User: How does a small helical binder hold a surface where acidic side chains lie among small nonpolar residues and aromatic rings? The target is a bacterial GNAT family acetyltransferase, and the minibinder has 69 residues.

Target sequence: MTSPEIQISSDKAKLNIDFIHAELACKYWSIGIPRSIVETAIAHSLCFGVYLNESQIGFARVTSDVATFAYLSDVFILDQYQGQGYAKRLISEIQAHPQLQGLRRWMLMTQDAHSLYTQFGFKALAHPERAMEKNQPNIYQKQ

Starting binder: NPDDNETDEEKEARKRKEIIELLKDFAPAISYLLREIATGGKALAASAKKKLKKILKVVANNIKLILNQ

The predicted pose of the binder on its target:
């Protein structure tokens, strides 16, 4: 049995910025994000688009020095295309990317996708007492 | 970025500039969502309407905050 064929690409020229901005501006972790911030983040990251035919249906962004560390963020698949294994394929492609091999640490934050990421070796922090953050959870929204 | 030493005229010019930049920043996403509403299938159009409402609320709230600086 075959699903409709998607393509996953790290070519930033293929990204639909209007689409990515509209999605991120509505996500709980980036609600109200300005387009200019999205553009800057894309410029300084590795980025992956998920395409069905010519339409972008998903995205992920990796902040990395391509040598020691990677932070995976802004992962999404459009609601109507969820449940078809596309997020798993996206993470698989990211983990296989030539520039992201040999890193000593990957990190991410997730509210509810732990079962997806454990399939790729992500685990809860072994020493959470060593981790610190300076968080501004509503930085783009003044409520 | 408010400055206590701004004149009233300078403050209003800053507010105008901030509102214009906010609108410029979101206009392409709004236009994209309007196209999805007009041309998308039923599920895509419904999803795009939800996102548009959320974005317009964010924009409106930010305009209110800028005007009240």
């Amino acid at each position: 049995m075959t699903s409709p064929e998607i393509q996953i690409s790290s070519d930033k020229a293929k990204l639909n910025i209007d689409f990515i901005h509209a999605e991120l501006a509505c996500k709980y972790w980036s609600i109200g994000i300005p387009r200019s911030i999205v553009e800057t983040a894309i410029a300084h990251s590795l980025c992956f688009g998920v395409y069905l035919n010519e339409s972008q249906i998903g995205f992920a962004r990796v902040t990395s020095d391509v040598a020691t560390f990677a932070y995976l963020s802004d992962v999404f698949i459009l609601d109507q295309y969820q449940g078809q294994g596309y997020a798993k394929r996206l993470i698989s492609e990211i983990q296989a990317h030539p520039q992201l091999q040999g890193l000593r640490r990957w990190m991410l934050m997730t509210q509810d996708a732990h079962s997806l990421y454990t399939q790729f070796g992500f685990k809860a922090l072994a020493h959470p007492e060593r981790a610190m953050e300076k968080n501004q959870p509503n930085i783009y929204q003044k409520q | 970025n408010p400055d206590d030493n701004e004149t009233d005229e300078e403050k209003e010019a800053r507010k105008r500039k901030e509102i214009i930049e906010l609108l410029k920043d979101f206009a392409p996403a709004i236009s994209y969502l309007l196209r999805e509403i007009a041309t998308g299938g039923k599920a895509l159009a419904a999803s795009a309407k939800k996102k548009l409402k959320k974005i317009l609320k964010v924009v409106a709230n930010n305009i209110k905050l800028i005007l009240n600086q």

Expert: It has to cover the nonpolar patches while leaving charged groups with water or a partner. All structures and binding effects here are computed estimates, which only experiments could confirm. The starting binder is the current lead until a variant improves on it.

User: With leucine in place of Tyr32 and asparagine in place of Leu44, how does the binder compare with the current lead?

Expert: It is predicted to bind worse. On helix 1, Leu32 still meets the target's Asp18 and Phe19, while on helix 2, Asn44 trades packing against target Gln80 for a hydrogen bond. The binder's Pro28 and Ala29 also lose touch with target Arg35 and His21, respectively. Looser packing may be the cost, from either mutation.

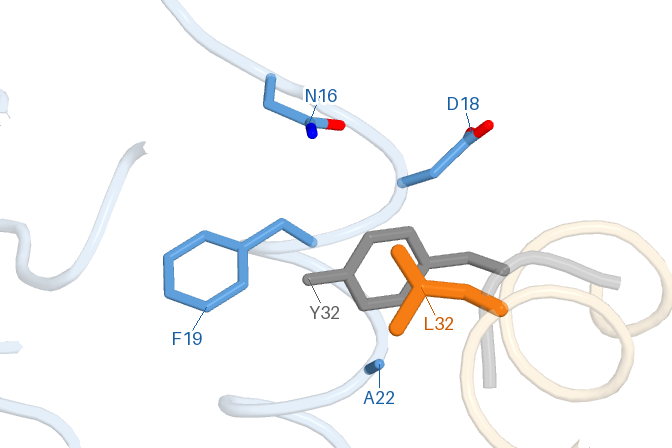
Leucine (orange) in place of the binder's Tyr32 (gray), with target Asp18, Phe19 and Ala22 in blue. Each close-up shows one of several predicted models, with close polar atoms joined by dashes; the discussion ignores those that don't recur across predictions.

User: Judge the variant with arginine in place of Tyr32 and asparagine in place of Leu65: does binding drop?

Expert: Yes, predicted binding drops sharply, and no reliable bound arrangement emerges. In the lead, Tyr32 lies against target Asp18 and Phe19, and Leu65, late in helix 2, against target Lys142. More polar replacements plausibly supply that packing poorly.

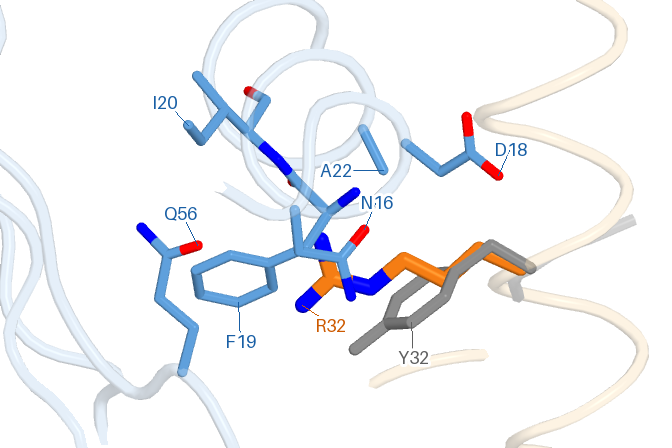
Arginine in place of Tyr32, overlaid on the lead's pose near target Asp18 and Phe19.

User: Is leucine in place of Phe26, with tyrosine in place of Leu44, expected to increase affinity?

Expert: No; a large decrease is expected. On helix 1, Phe26 spans target His21 and Gly32, whereas leucine reaches only Gly32. Tyr44 adds packing and a hydrogen bond with target Tyr81, but the binder's Asp25 and Lys54 lose hydrogen bonds to the backbone of target Arg35 and Cys26. The losses apparently outweigh the gains.

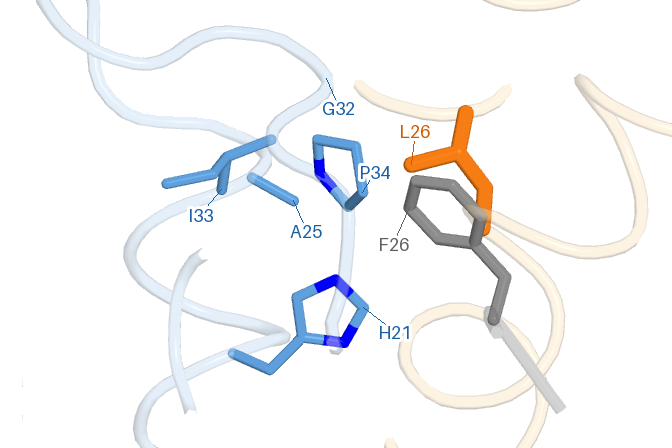
Leucine in place of Phe26, near target His21, Ala25 and Gly32.

User: Is lysine in place of Asp25, with arginine in place of Ile55, a gain-of-affinity change?

Expert: No, it greatly reduces predicted affinity, leaving the binder's placement uncertain. Asp25, on helix 1, accepts hydrogen bonds from the backbone of target Arg35 and Ser36, which lysine's side chain cannot do. Ile55, on helix 2, covers target Ala22, Ala25 and Cys26, a patch probably ill suited to arginine's charge.

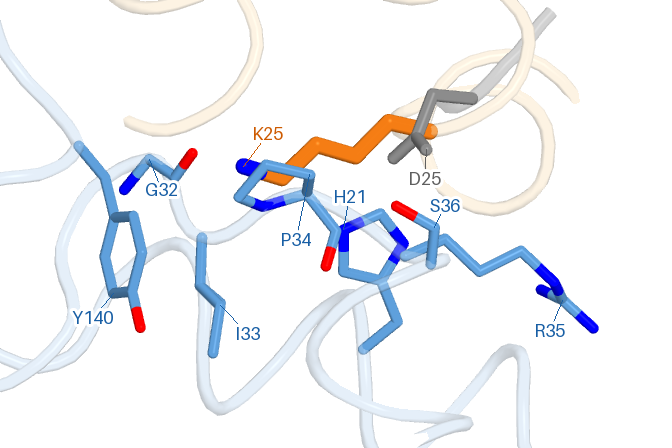
Lysine in place of Asp25, overlaid on the lead's pose near target Pro34, Arg35 and Ser36.

User: Does glycine in place of Asp25, with proline in place of the binder's Arg35, favor binding or disfavor it?

Expert: It strongly disfavors binding in the prediction. Glycine gives up aspartate's hydrogen bonds and only grazes the target. The binder's Arg35 hardly engages the target and proline makes no lasting contact, though it may distort helix 1. Binder Ile55 also slips off target Ala25.

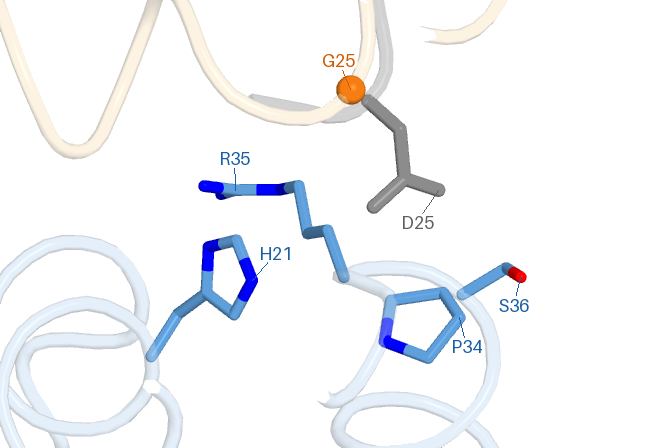
Glycine in place of Asp25, near target His21, Pro34, Arg35 and Ser36.

User: With glutamine in place of Pro28 and leucine in place of Ala29, how does the binder compare?

Expert: It is predicted to bind far worse than the current lead, with no dependable docking. On the lead's helix 1, Pro28 rests on target Arg35, and Ala29 fits against target His21 and Ala22. Leucine may be too large there, though glutamine could contribute.

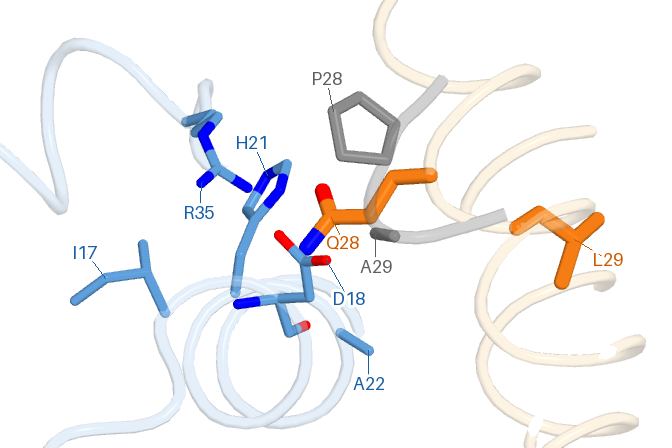
Glutamine in place of Pro28 and leucine in place of Ala29, overlaid on the lead's pose near target His21, Ala22 and Arg35.

User: Judge glutamine in place of Ala29 with arginine in place of Ala43: does binding drop?

Expert: Yes, computed binding falls steeply, and the new contacts cannot be trusted. Ala43, on helix 2, only brushes target Gln80, while Ala29 sits close against the target helix. Crowding at position 29 is again plausible, but the arginine's effect cannot be separated.

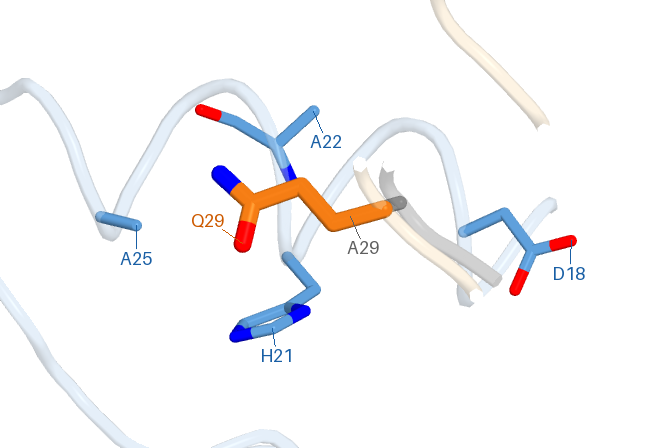
Glutamine in place of Ala29, near target Asp18, His21 and Ala22.

User: Is glutamate in place of Leu33, with arginine in place of Ala43, expected to increase affinity?

Expert: No; a large decrease is expected, without a well-defined complex. Leu33, on helix 1, covers target Ala22, whose methyl group offers a carboxylate nothing in return for shedding water. That may explain it, although this variant shares Arg43 with the previous one.

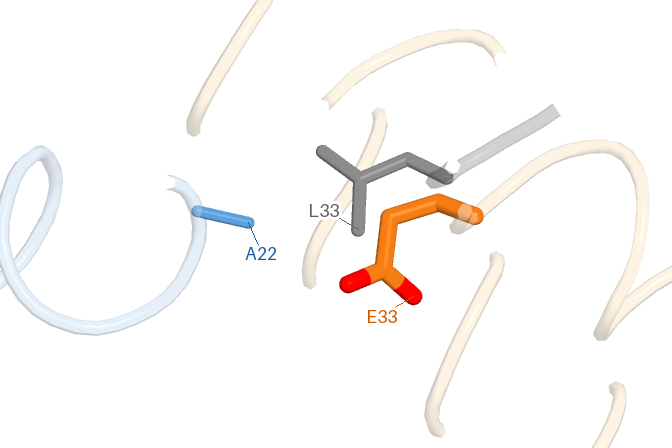
Glutamate in place of Leu33, beside target Ala22.

User: Is serine in place of Phe26, with tryptophan in place of Lys54, a gain-of-affinity change?

Expert: No, modeled affinity is much lower, and the binding geometry is unresolved. Serine lacks the ring that meets target His21 and Gly32. On helix 2, Lys54 lies along target Cys26 and hydrogen-bonds to its backbone, a fit that rigid tryptophan may not reproduce.

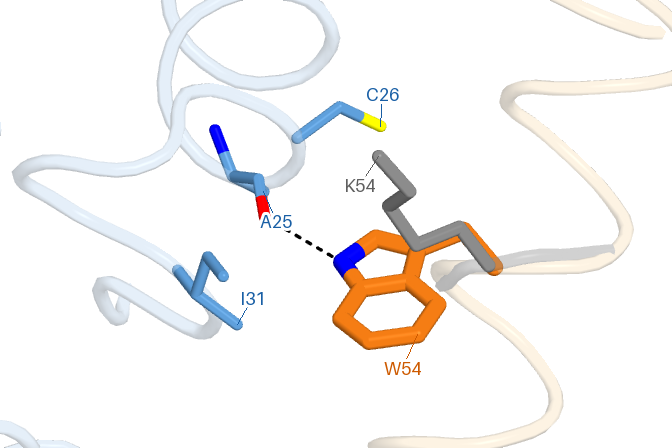
Tryptophan in place of Lys54, near target Ala25, Cys26 and Ile31.

User: Does proline in place of Asp4, with leucine in place of Ile55, favor binding or disfavor it?

Expert: It is predicted to favor binding, and both mutations carry forward into the current lead. Position 4, in a loop, has no lasting target contact before or after. Leu55 keeps target Cys26 but leaves Ala22 and Ala25. Meanwhile, binder Phe26 gains target Ala25, Leu44 shifts from target Gln80 to Tyr81, and binder Ser47 hydrogen-bonds to that glutamine. Leucine's different branching may let the helices settle better, but neither mutation is tested alone.

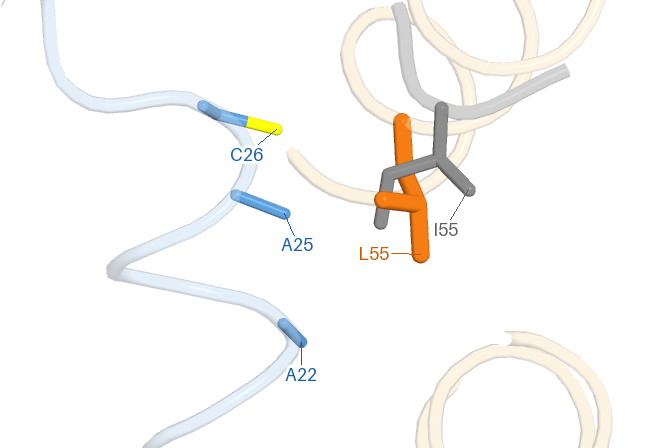
Leucine in place of Ile55, near target Ala22, Ala25 and Cys26.

User: With arginine in place of Pro28 and lysine in place of the binder's Arg35, how does binding compare?

Expert: It is predicted to be far worse than the current lead's, and no convincing placement appears. Binder position 35 has no stable contact in the lead and keeps its charge. Pro28, however, faces the target's Arg35, so repulsion between arginines is a reasonable guess.

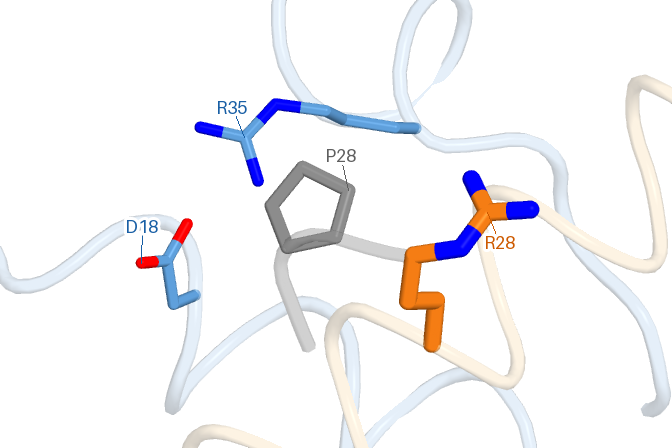
Arginine in place of Pro28, overlaid on the lead's pose near target Asp18 and Arg35.

User: Judge threonine in place of Lys51 with tyrosine in place of Asn61: does binding drop?

Expert: No, predicted binding climbs, and both helix 2 mutations join the current lead. Lys51 forms a salt bridge with target Glu23 but also sits near the like charge of target Lys27. Threonine hydrogen-bonds to Glu23 and nestles against target Ala22. Tyr61 lies against target Gln141, which asparagine only skims. Reduced repulsion, added packing or both may account for the gain.

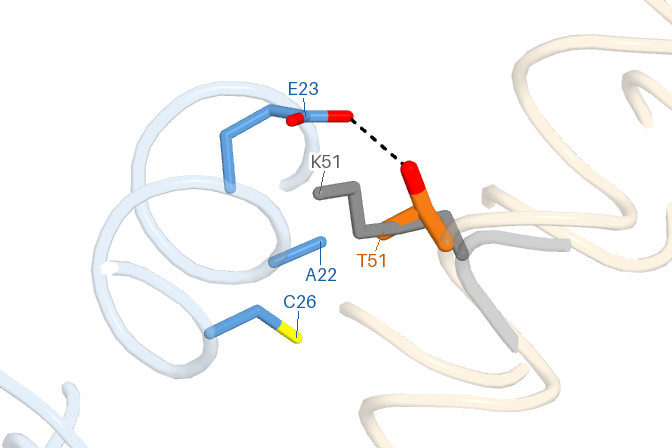
Threonine in place of Lys51, near target Ala22, Glu23 and Cys26.

User: Is isoleucine in place of Tyr32, with tryptophan in place of Leu44, expected to increase affinity?

Expert: No; a large decrease is expected. Trp44 extends beyond target Tyr81 to Ser55, Ile57 and Leu78, but binder Ile32 keeps only target Asp18 and loses Phe19. The missing aromatic contact may matter, or tryptophan may fit poorly despite its reach.

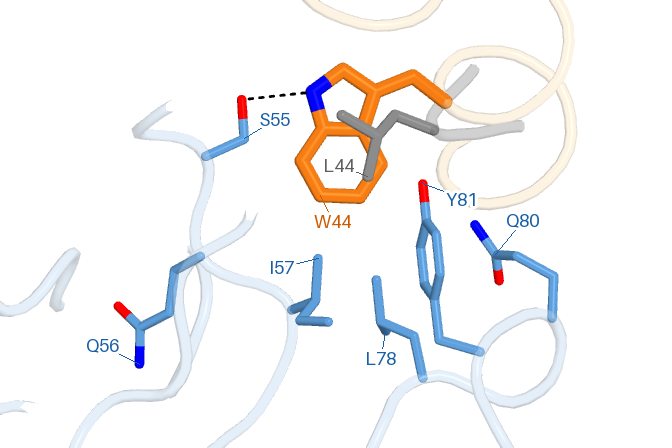
Tryptophan in place of Leu44, near target Ser55, Ile57, Leu78 and Tyr81.

User: Is glutamate in place of Ala29, with arginine in place of Lys54, a gain-of-affinity change?

Expert: No, it greatly reduces computed affinity. Glu29 gains a hydrogen bond to target His21 and a salt bridge with target Arg35, yet approaches the negative charge of target Asp18. Arg54 retains target Cys26, while binder Leu55 loses the contact with target Ala22 that it has in the current lead. Repulsion may contribute, and crowding would fit every replacement of Ala29.

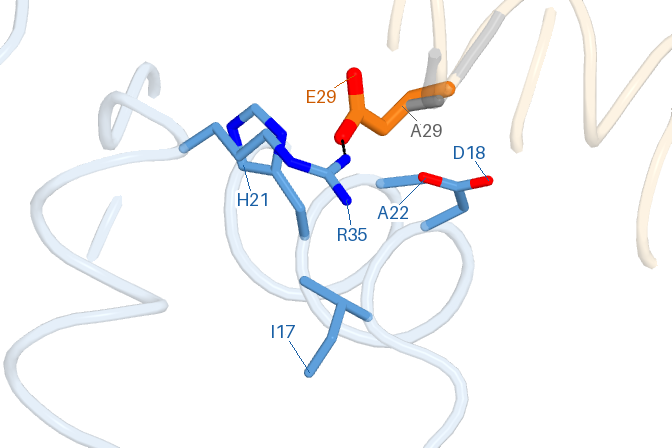
Glutamate in place of Ala29, near target Asp18, His21, Ala22 and Arg35.

User: Does methionine in place of Ala46, with phenylalanine in place of Leu65, favor binding or disfavor it?

Expert: Neither, it seems: predicted binding is about the same, so the current lead stays. On helix 2, Ala46 scarcely reaches target Gln80, and methionine finds no steady partner. Phe65 keeps target Lys142 and exchanges Gln141 for Gln143, apparently an even trade.

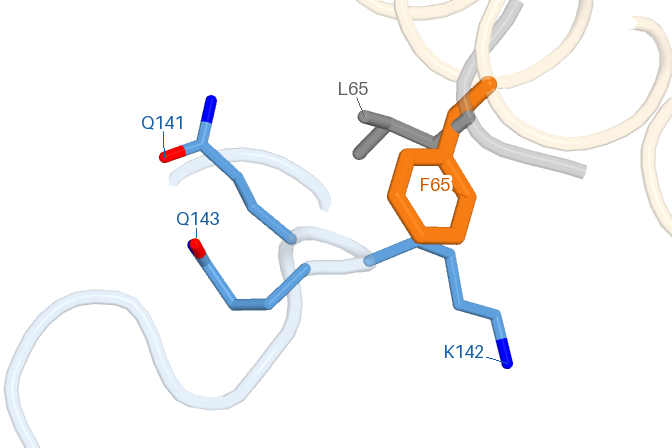
Phenylalanine in place of Leu65, near target Gln141, Lys142 and Gln143.

User: With phenylalanine in place of Leu44 and leucine in place of Val58, how does the binder compare?

Expert: It is predicted to bind worse than the current lead. Both helix 2 residues reach further, Phe44 adding target Ser55 and Ile57, and Leu58 spreading from target Ile31 to Ala25 and Gly32. Binder Tyr61, however, loses target Gln141, so the extra bulk may displace the helix.

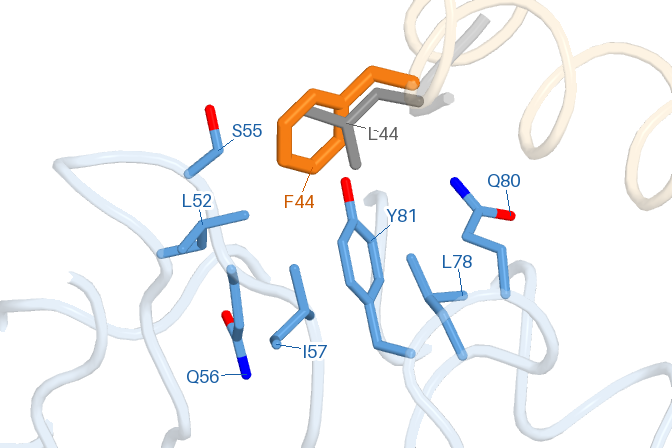
Phenylalanine in place of Leu44, near target Ser55, Ile57 and Tyr81.

User: Which design ranks highest overall?

Expert: The one with proline in place of Asp4, threonine in place of Lys51, leucine in place of Ile55 and tyrosine in place of Asn61. It is predicted to bind far better than the start, with a confidently modeled interface.

Its sequence: NPDPNETDEEKEARKRKEIIELLKDFAPAISYLLREIATGGKALAASAKKTLKKLLKVVAYNIKLILNQ

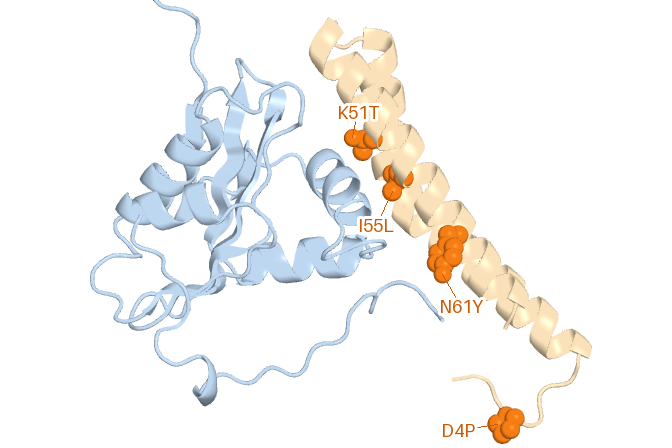
The whole final complex, with the target pale blue, the binder pale orange and side chains that differ from the start as orange spheres.

User: What does this target want from a binder?

Expert: The predictions favor a close, largely nonpolar fit around target Ala22 and Cys26, supplied by the binder's small Ala29, its Leu33 and Leu55, and the long side chain of Lys54. They favor aromatic rings at binder positions 26 and 32, against target His21 and Phe19, and aspartate at 25 to bond with the backbone of target Arg35. Along helix 2, the best design pairs neutral Thr51 with target Glu23 and Lys50 with target Asp79, while Leu44, Val58 and Tyr61 cover target Tyr81, Ile31 and Gln141. Binder position 65 appears to accept leucine or phenylalanine.

Because the mutations come in pairs, single-position lessons remain inferences. The predictions argue against enlarging Ala29, putting charge at binder positions 28, 33 or 55, removing Asp25 or the rings at 26 and 32, and adding bulk at 44 or 58 merely to touch more of the target.